User: How can a small protein cover a site that mixes bulky aromatic side chains with backbone groups needing hydrogen bonds? The target is a DUF4123 domain-containing protein from Morganella morganii.

Target sequence: MATWRTWIKQAGGGNIYFLLNKLAQPDPVVQFYAADWVEESYPLYAGTSLSHLREQGPWLVKVKWQNLNNMAEALDTHLFPGSGWAYHSTETYEDQIIHWQRQHFVIFQGGRTDFPLI

Starting 74-residue minibinder: MIEVFMELDGPWVIEARVNSPRALPLLGIAISAVRRMPNATPEEADRKLREILRELVPRVDEPAVFYLTLRRRQ

Predicted starting complex, target first:
Amino acid sequence: MATWRTWIKQAGGGNIYFLLNKLAQPDPVVQFYAADWVEESYPLYAGTSLSHLREQGPWLVKVKWQNLNNMAEALDTHLFPGSGWAYHSTETYEDQIIHWQRQHFVIFQGGRTDFPLI
Amino acid sequence: MIEVFMELDGPWVIEARVNSPRALPLLGIAISAVRRMPNATPEEADRKLREILRELVPRVDEPAVFYLTLRRRQ
Repeated sequence: MATWRTWIKQAGGGNIYFLLNKLAQPDPVVQFYAADWVEESYPLYAGTSLSHLREQGPWLVKVKWQNLNNMAEALDTHLFPGSGWAYHSTETYEDQIIHWQRQHFVIFQGGRTDFPLI
Repeated sequence: MIEVFMELDGPWVIEARVNSPRALPLLGIAISAVRRMPNATPEEADRKLREILRELVPRVDEPAVFYLTLRRRQ
């Protein structure tokens, strides 16, 4: 049985990152900010050749450590299909931006145009 | 190993593990494609996700390994 609470506990002590779909309704980035769950956020297309789509692209969100349990309970209470997905990493928020933008450039520079991060 | 949690429609979740931070964006691309599929069952979503990852893996210069498990959320 899979729950956000269980997954967060089993992910260990690393940081929790979300990739949020800004086009989902309601806008999950706005909801995460209103809940005070956001430590850092970055529109991943900013600073790339897709910067003109930054309000329609994926947003990377680092979750506040202090709010992980409250967040997990809220997410387990409400279904947010299509709002986003999460992973953990011991690397910094800045490293996440580099990883995501580097692979995006590699895929697009290789001629693939139909798989955006959203 | 990086652990990933993705909700699907209904009570379904895909949990994933990825061997490298450099391979994680391939999963993100595959997730985005699967989420645009209309009316996909969880099994169709899981199968399509695996198919897309197999197509994307040769495009990176690093061996990428993905472990995917379709689970019921409660």

Expert: This binder pairs its first strand with target Ala86 and His88 and lays its first helix across target Trp85 and Trp100. All structures and outcomes here come from comparing computed interfaces, not from measurements.

User: What does E7P+L8A+D9R do?

Expert: It is predicted to impair binding severely. No reliable pose emerges. In the parent, the best design so far, binder Glu7 hydrogen-bonds to target Trp4 and the Phe80 backbone, while Leu8 and Asp9 graze target Pro81. Proline cannot make those bonds and may distort the strand.

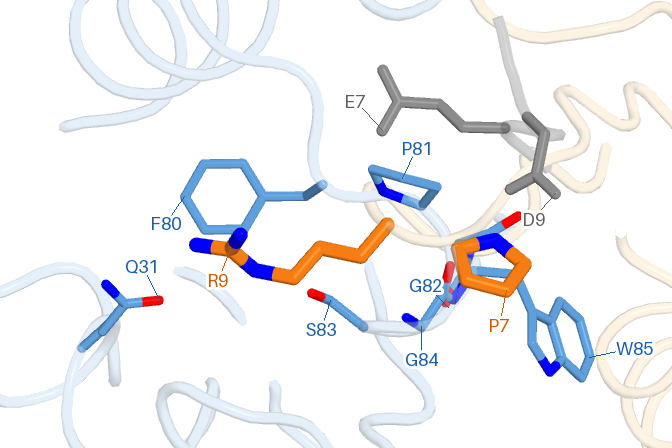
E7P and D9R are overlaid on the parent's pose near target Phe80 and Pro81, with old side chains gray, new ones orange and target residues blue. The close-ups each come from a single predicted structure, whose polar contacts are dashed; the text goes by what most predictions agree on, which may be fewer bonds.

User: And R22T+L24M+G28K, in the first helix?

Expert: The modelled interaction gets much weaker, leaving no dependable placement. The parent's Leu24 rests on target Trp85, Tyr87 and Trp100, with binder Gly28 alongside, where lysine may not fit. Removing binder Arg22 from beside the like-charged target Arg102 evidently does not compensate.

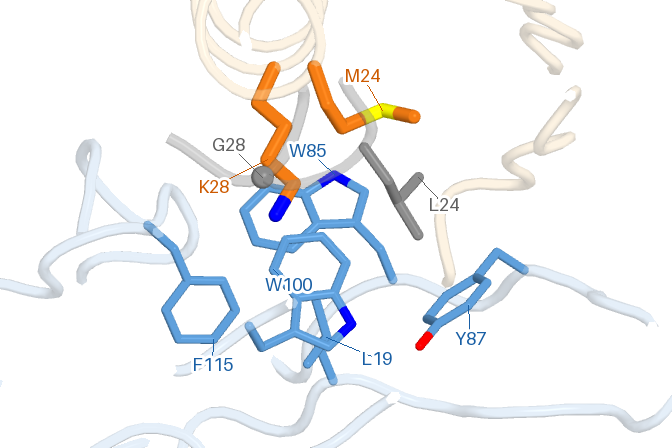
L24M and G28K appear with target Trp85, Tyr87 and Trp100.

User: What about V4M+L26M+R72T?

Expert: Predicted affinity is far lower, and the pose is uncertain. Binder Val4 originally sits against target Trp85 and Tyr87, so methionine might crowd them. Binder Leu26 only skims target Ile107, and binder Arg72 holds target Ala2 through its backbone, but no mutation is isolated.

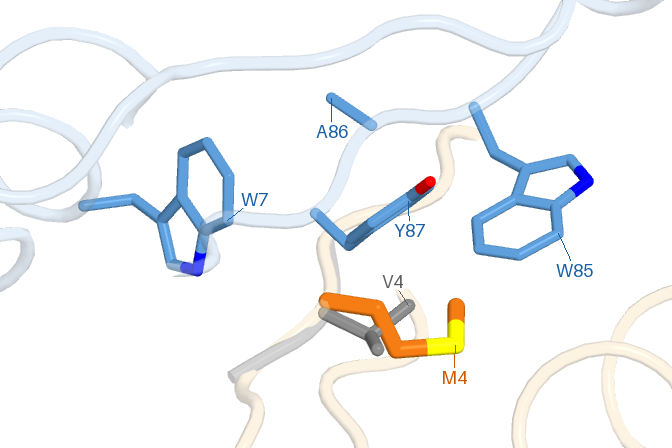
V4M is shown beside target Trp85 and Tyr87.

User: How does E55M fare?

Expert: Predicted binding is essentially unchanged, so the parent stays. The binder's second helix loses its salt bridge to target Arg112, which therefore seems dispensable.

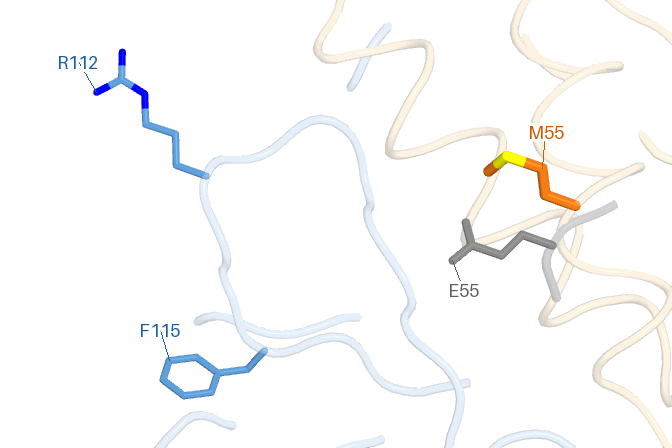
E55M is drawn with target Arg112 and Phe115.

User: And P21H?

Expert: The modelled interface improves, and this candidate becomes the parent. Like proline, binder His21 touches target His99, but it also meets target Glu91 and hydrogen-bonds to Ser89 and Gln96. A polar ring plausibly suits this polar rim.

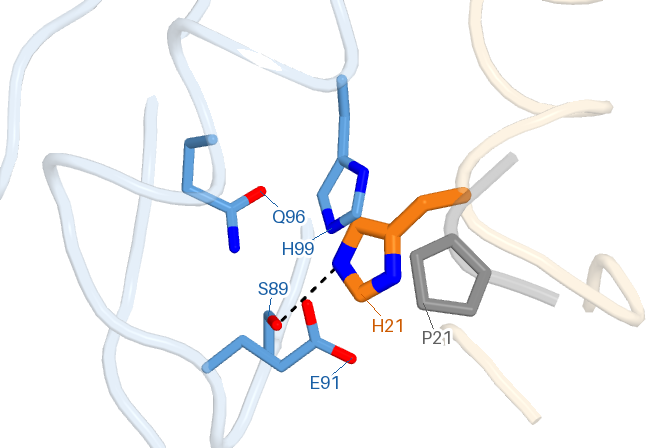
P21H appears among target Ser89, Glu91, Gln96 and His99.

User: What follows from E3T+P25R+R35Q?

Expert: Predicted affinity is higher, and all three carry forward. Binder Thr3 keeps the strand pairing and adds side-chain hydrogen bonds with target Trp7 and His88. Binder Arg25 lies against target Trp100 and bonds to the backbone of Trp100 and Arg102, which proline cannot do. Binder Gln35 retains the bond to target Gly84. The added bonds may explain the gain, though credit cannot be divided.

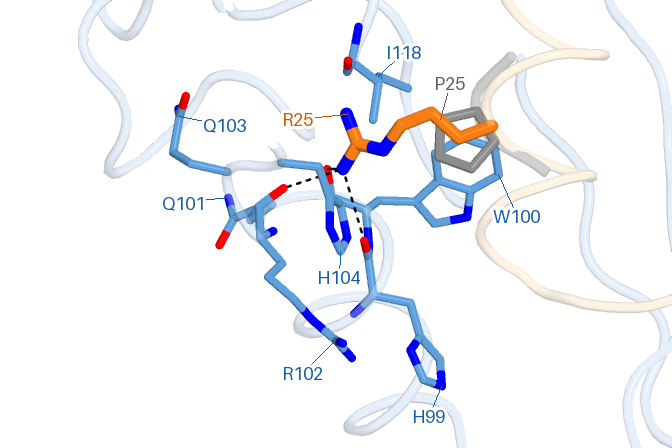
P25R is shown with target Trp100, Arg102 and His104.

User: What does D46M change?

Expert: The modelled interaction is about as strong, and the mutation is not kept. Neither side chain at this second-helix position engages the target. Binder Arg73 loses its salt bridge to target Asp76 without evident cost.

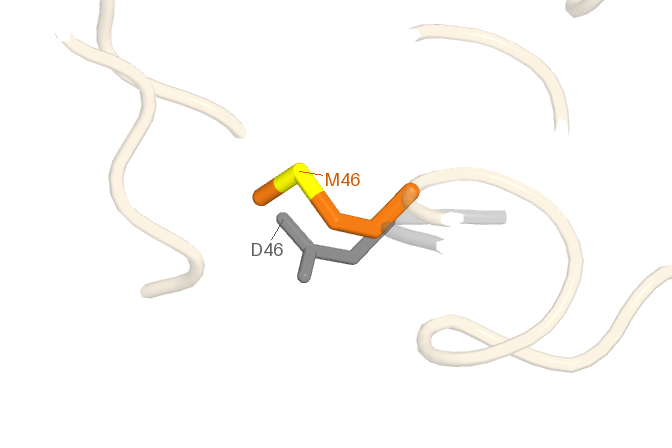
D46M is shown with no target residue near enough to draw.

User: And K48R+L49I+P63R?

Expert: This is predicted to improve binding and becomes the parent. These second-helix and loop positions make no lasting target contact before or after. Elsewhere, binder Ser32 gains contact with target Ile118, while binder Gln35 loses its bond to target Gly84. The contacts do not explain the gain.

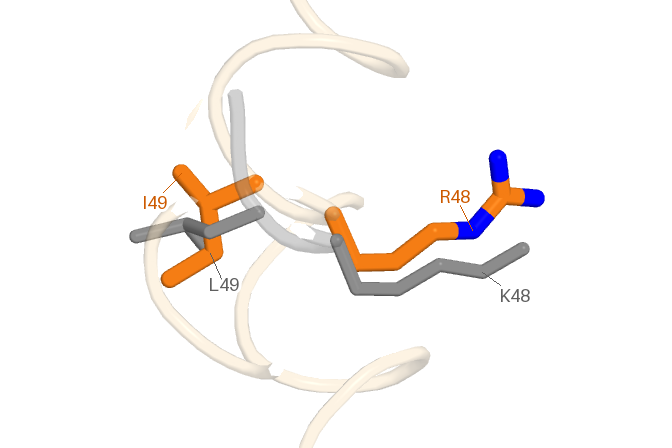
K48R and L49I appear with no target residue within drawing range.

User: How about F5H+I31T+R71P?

Expert: The modelled interface deteriorates sharply, and the binder shifts. Its His5 keeps the strand pairing but loses phenylalanine's contacts with target Ala2 and Thr3. Binder residue 31 leaves target Trp85, and binder Pro71 lacks arginine's bond to the target Met1 backbone. Reduced nonpolar coverage probably contributes.

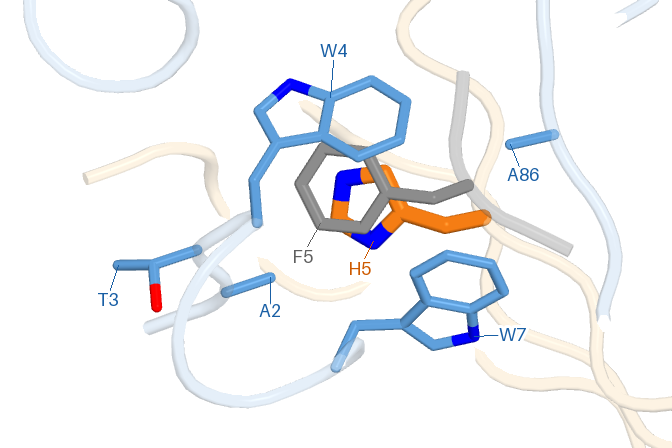
F5H is drawn with target Ala2, Thr3, Trp4 and Trp7.

User: What happens with L24N+I29Y+R59N?

Expert: Predicted affinity is much lower. In a shifted pose, binder Asn24 keeps target Tyr87 but gives up Trp85 and Trp100, and binder Tyr29 loses isoleucine's contact with target Phe115. Binder Arg59 was only marginally involved. Small, polar asparagine seems a poor match for the aromatic patch.

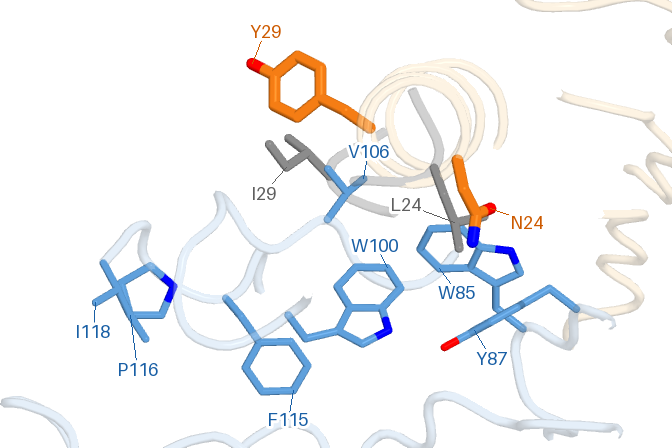
I29Y and L24N appear with target Trp85, Tyr87, Trp100 and Phe115.

User: And E7A+D9I+R25Y?

Expert: The modelled interaction gets weaker. Binder Ala7 forfeits the bonds to target Trp4 and Phe80, and binder Ile9 makes no stable contact. Binder Tyr25 packs broadly and bonds to target His104, but drops arginine's bonds to the target His99 and Arg102 backbone. Extra packing apparently cannot offset these losses.

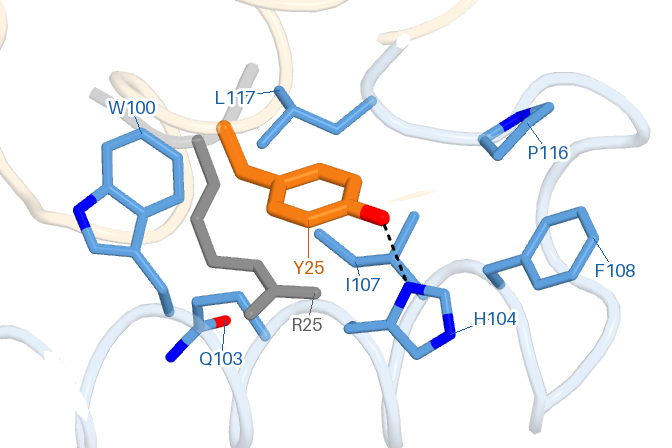
R25Y is shown among target Trp100, Gln103, His104 and Ile107.

User: What of E7Q+E15A+G28N?

Expert: It is predicted to impair binding greatly. Binder Gln7 still touches target Trp4 but lacks glutamate's hydrogen bonds, while binder residue 15 stays peripheral. Binder Asn28 bonds to target Trp85, yet the pose moves and binder Ile31 leaves that ring, suggesting crowding where glycine sat.

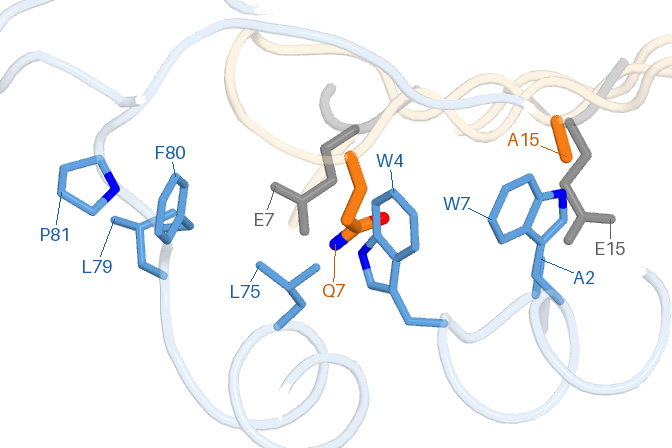
E7Q and E15A appear with target Ala2, Trp4, Trp7 and Phe80.

User: How does L8V+L24M+R25N compare?

Expert: The modelled interface deteriorates badly. Binder Met24 keeps leucine's aromatic partners, and Val8 loses only a faint touch on target Pro81. Binder Asn25 abandons arginine's partners for target Phe105 as the pose shifts, perhaps because it is too short to reach them.

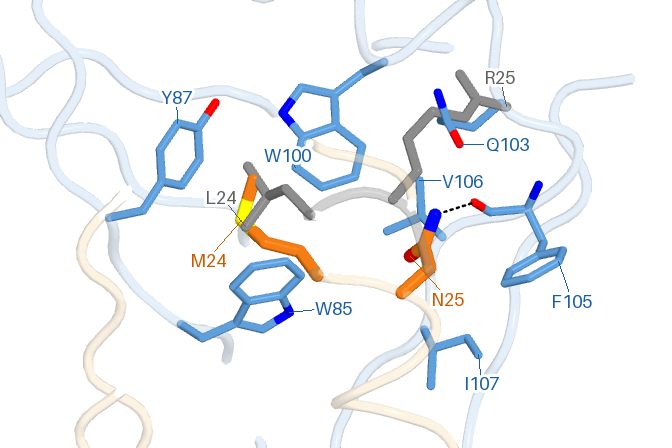
R25N and L24M are drawn with target Trp85, Trp100 and Phe105.

User: And R25S+E55D+R72V?

Expert: Predicted affinity is lower. Binder Ser25 merely touches target Gln103 in place of arginine's network, and binder Val72 loses the backbone pairing with target Ala2. Either loss could matter, whereas binder residue 55 remains out of contact.

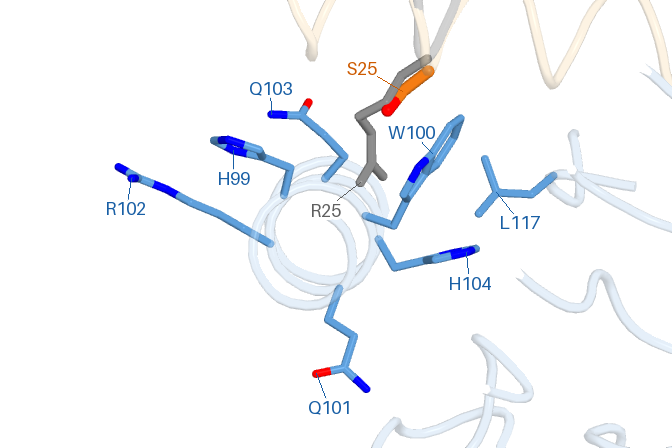
R25S appears with target His99, Trp100, Arg102 and Gln103.

User: What does M1Q+T3S+R25L give?

Expert: A far weaker modelled interaction, with a displaced pose. Binder Leu25 covers target Trp100, but its side chain cannot hydrogen-bond, a plausible cost. Binder Ser3 keeps the strand pairing but loses the side-chain bond with target His88. Binder residue 1 stays uninvolved.

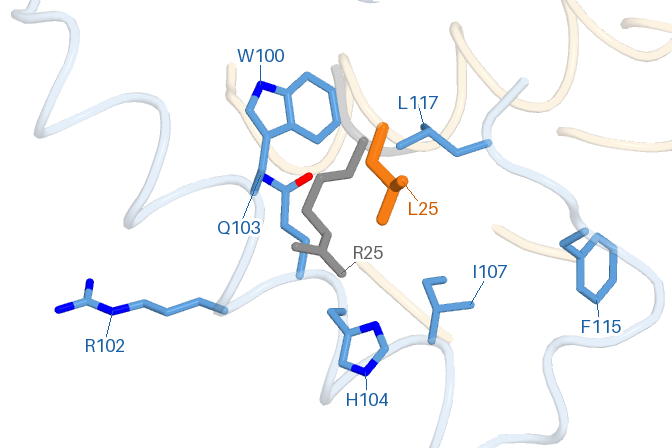
R25L is shown with target Trp100, Gln103 and Ile107.

User: What about H21S?

Expert: Predicted affinity holds about level, and the parent stays. Binder Ser21 loses the bond to target Gln96 and the packing on Trp100, and only brushes His99. Histidine's contacts thus seem unnecessary here, so the earlier gain may owe more to removing proline.

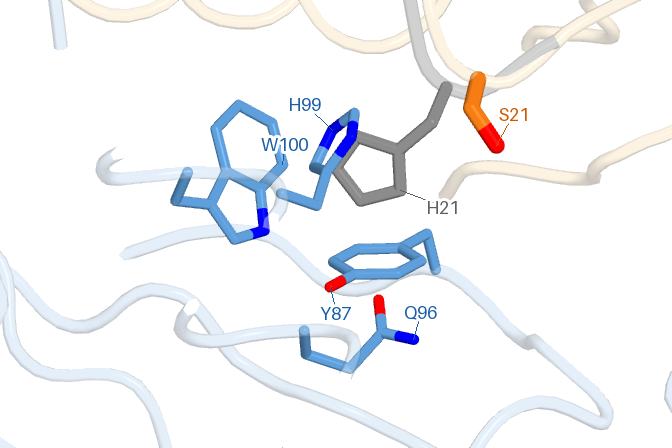
H21S is drawn beside target Gln96, His99 and Trp100.

User: And R25Q+G28M+I31M?

Expert: This candidate is predicted to impair binding heavily. Binder Gln25 keeps the backbone bond to target His99 but not Arg102. Binder Met28 reaches target Leu19, Trp85, Trp100 and Phe105, while binder residue 31 leaves target Trp85 and the pose shifts. The bulk replacing glycine may pry the helix out of position.

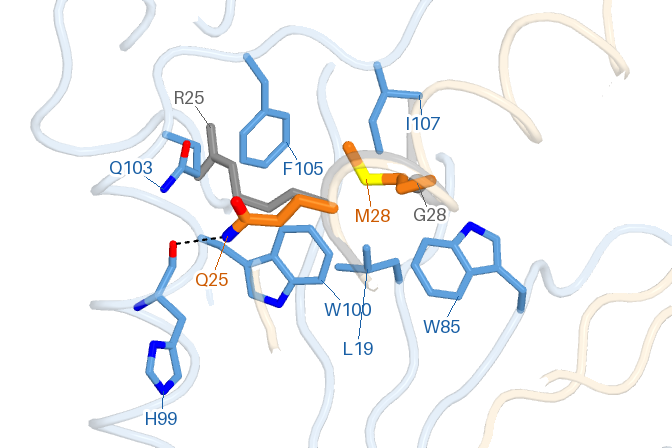
R25Q and G28M appear with target Trp85, His99, Trp100 and Phe105.

User: Which design is best overall?

Expert: The one carrying E3T+P21H+P25R+R35Q+K48R+L49I+P63R. Its predicted binding is far better than the starting design's, and its interface is modelled with confidence.

Final sequence: MITVFMELDGPWVIEARVNSHRALRLLGIAISAVQRMPNATPEEADRRIREILRELVPRVDERAVFYLTLRRRQ

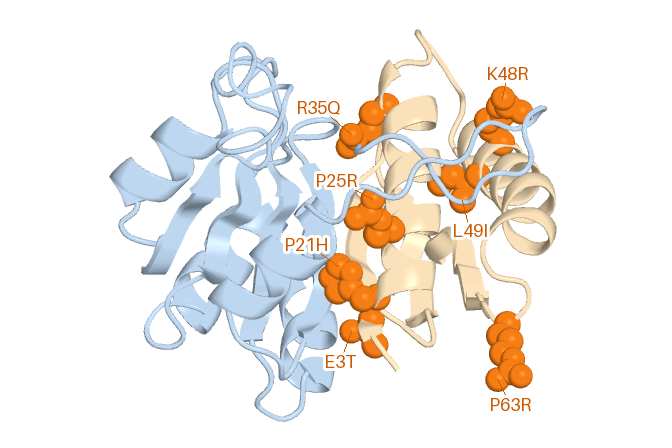
The final complex shows the target in pale blue and the binder in pale orange, with side chains that differ from the start as orange spheres.

User: So what does this target want from a binder?

Expert: The predictions favor a strand paired with target Ala86 and His88. It carries a small hydroxyl side chain, Thr3, for target Trp7 and His88; an aromatic Phe5 against target Trp4 and Trp7; and a hydrogen-bond acceptor, Glu7, for target Trp4 and the Phe80 backbone.

On the binder's helix, they favor nonpolar Leu24 and Ile31 around target Trp85, Ile29 against target Phe115, and tiny Gly28 leaving room. Binder Arg25 offers both a long stem to cover target Trp100 and donors for the nearby backbone. Binder position 21 accepts histidine or serine, and position 55 needs no charge.

They disfavor bulk at binder position 28, polar replacements at the nonpolar contacts, and losing Glu7 or Arg25. Those cautions are inferences, since each comes from candidates carrying several mutations.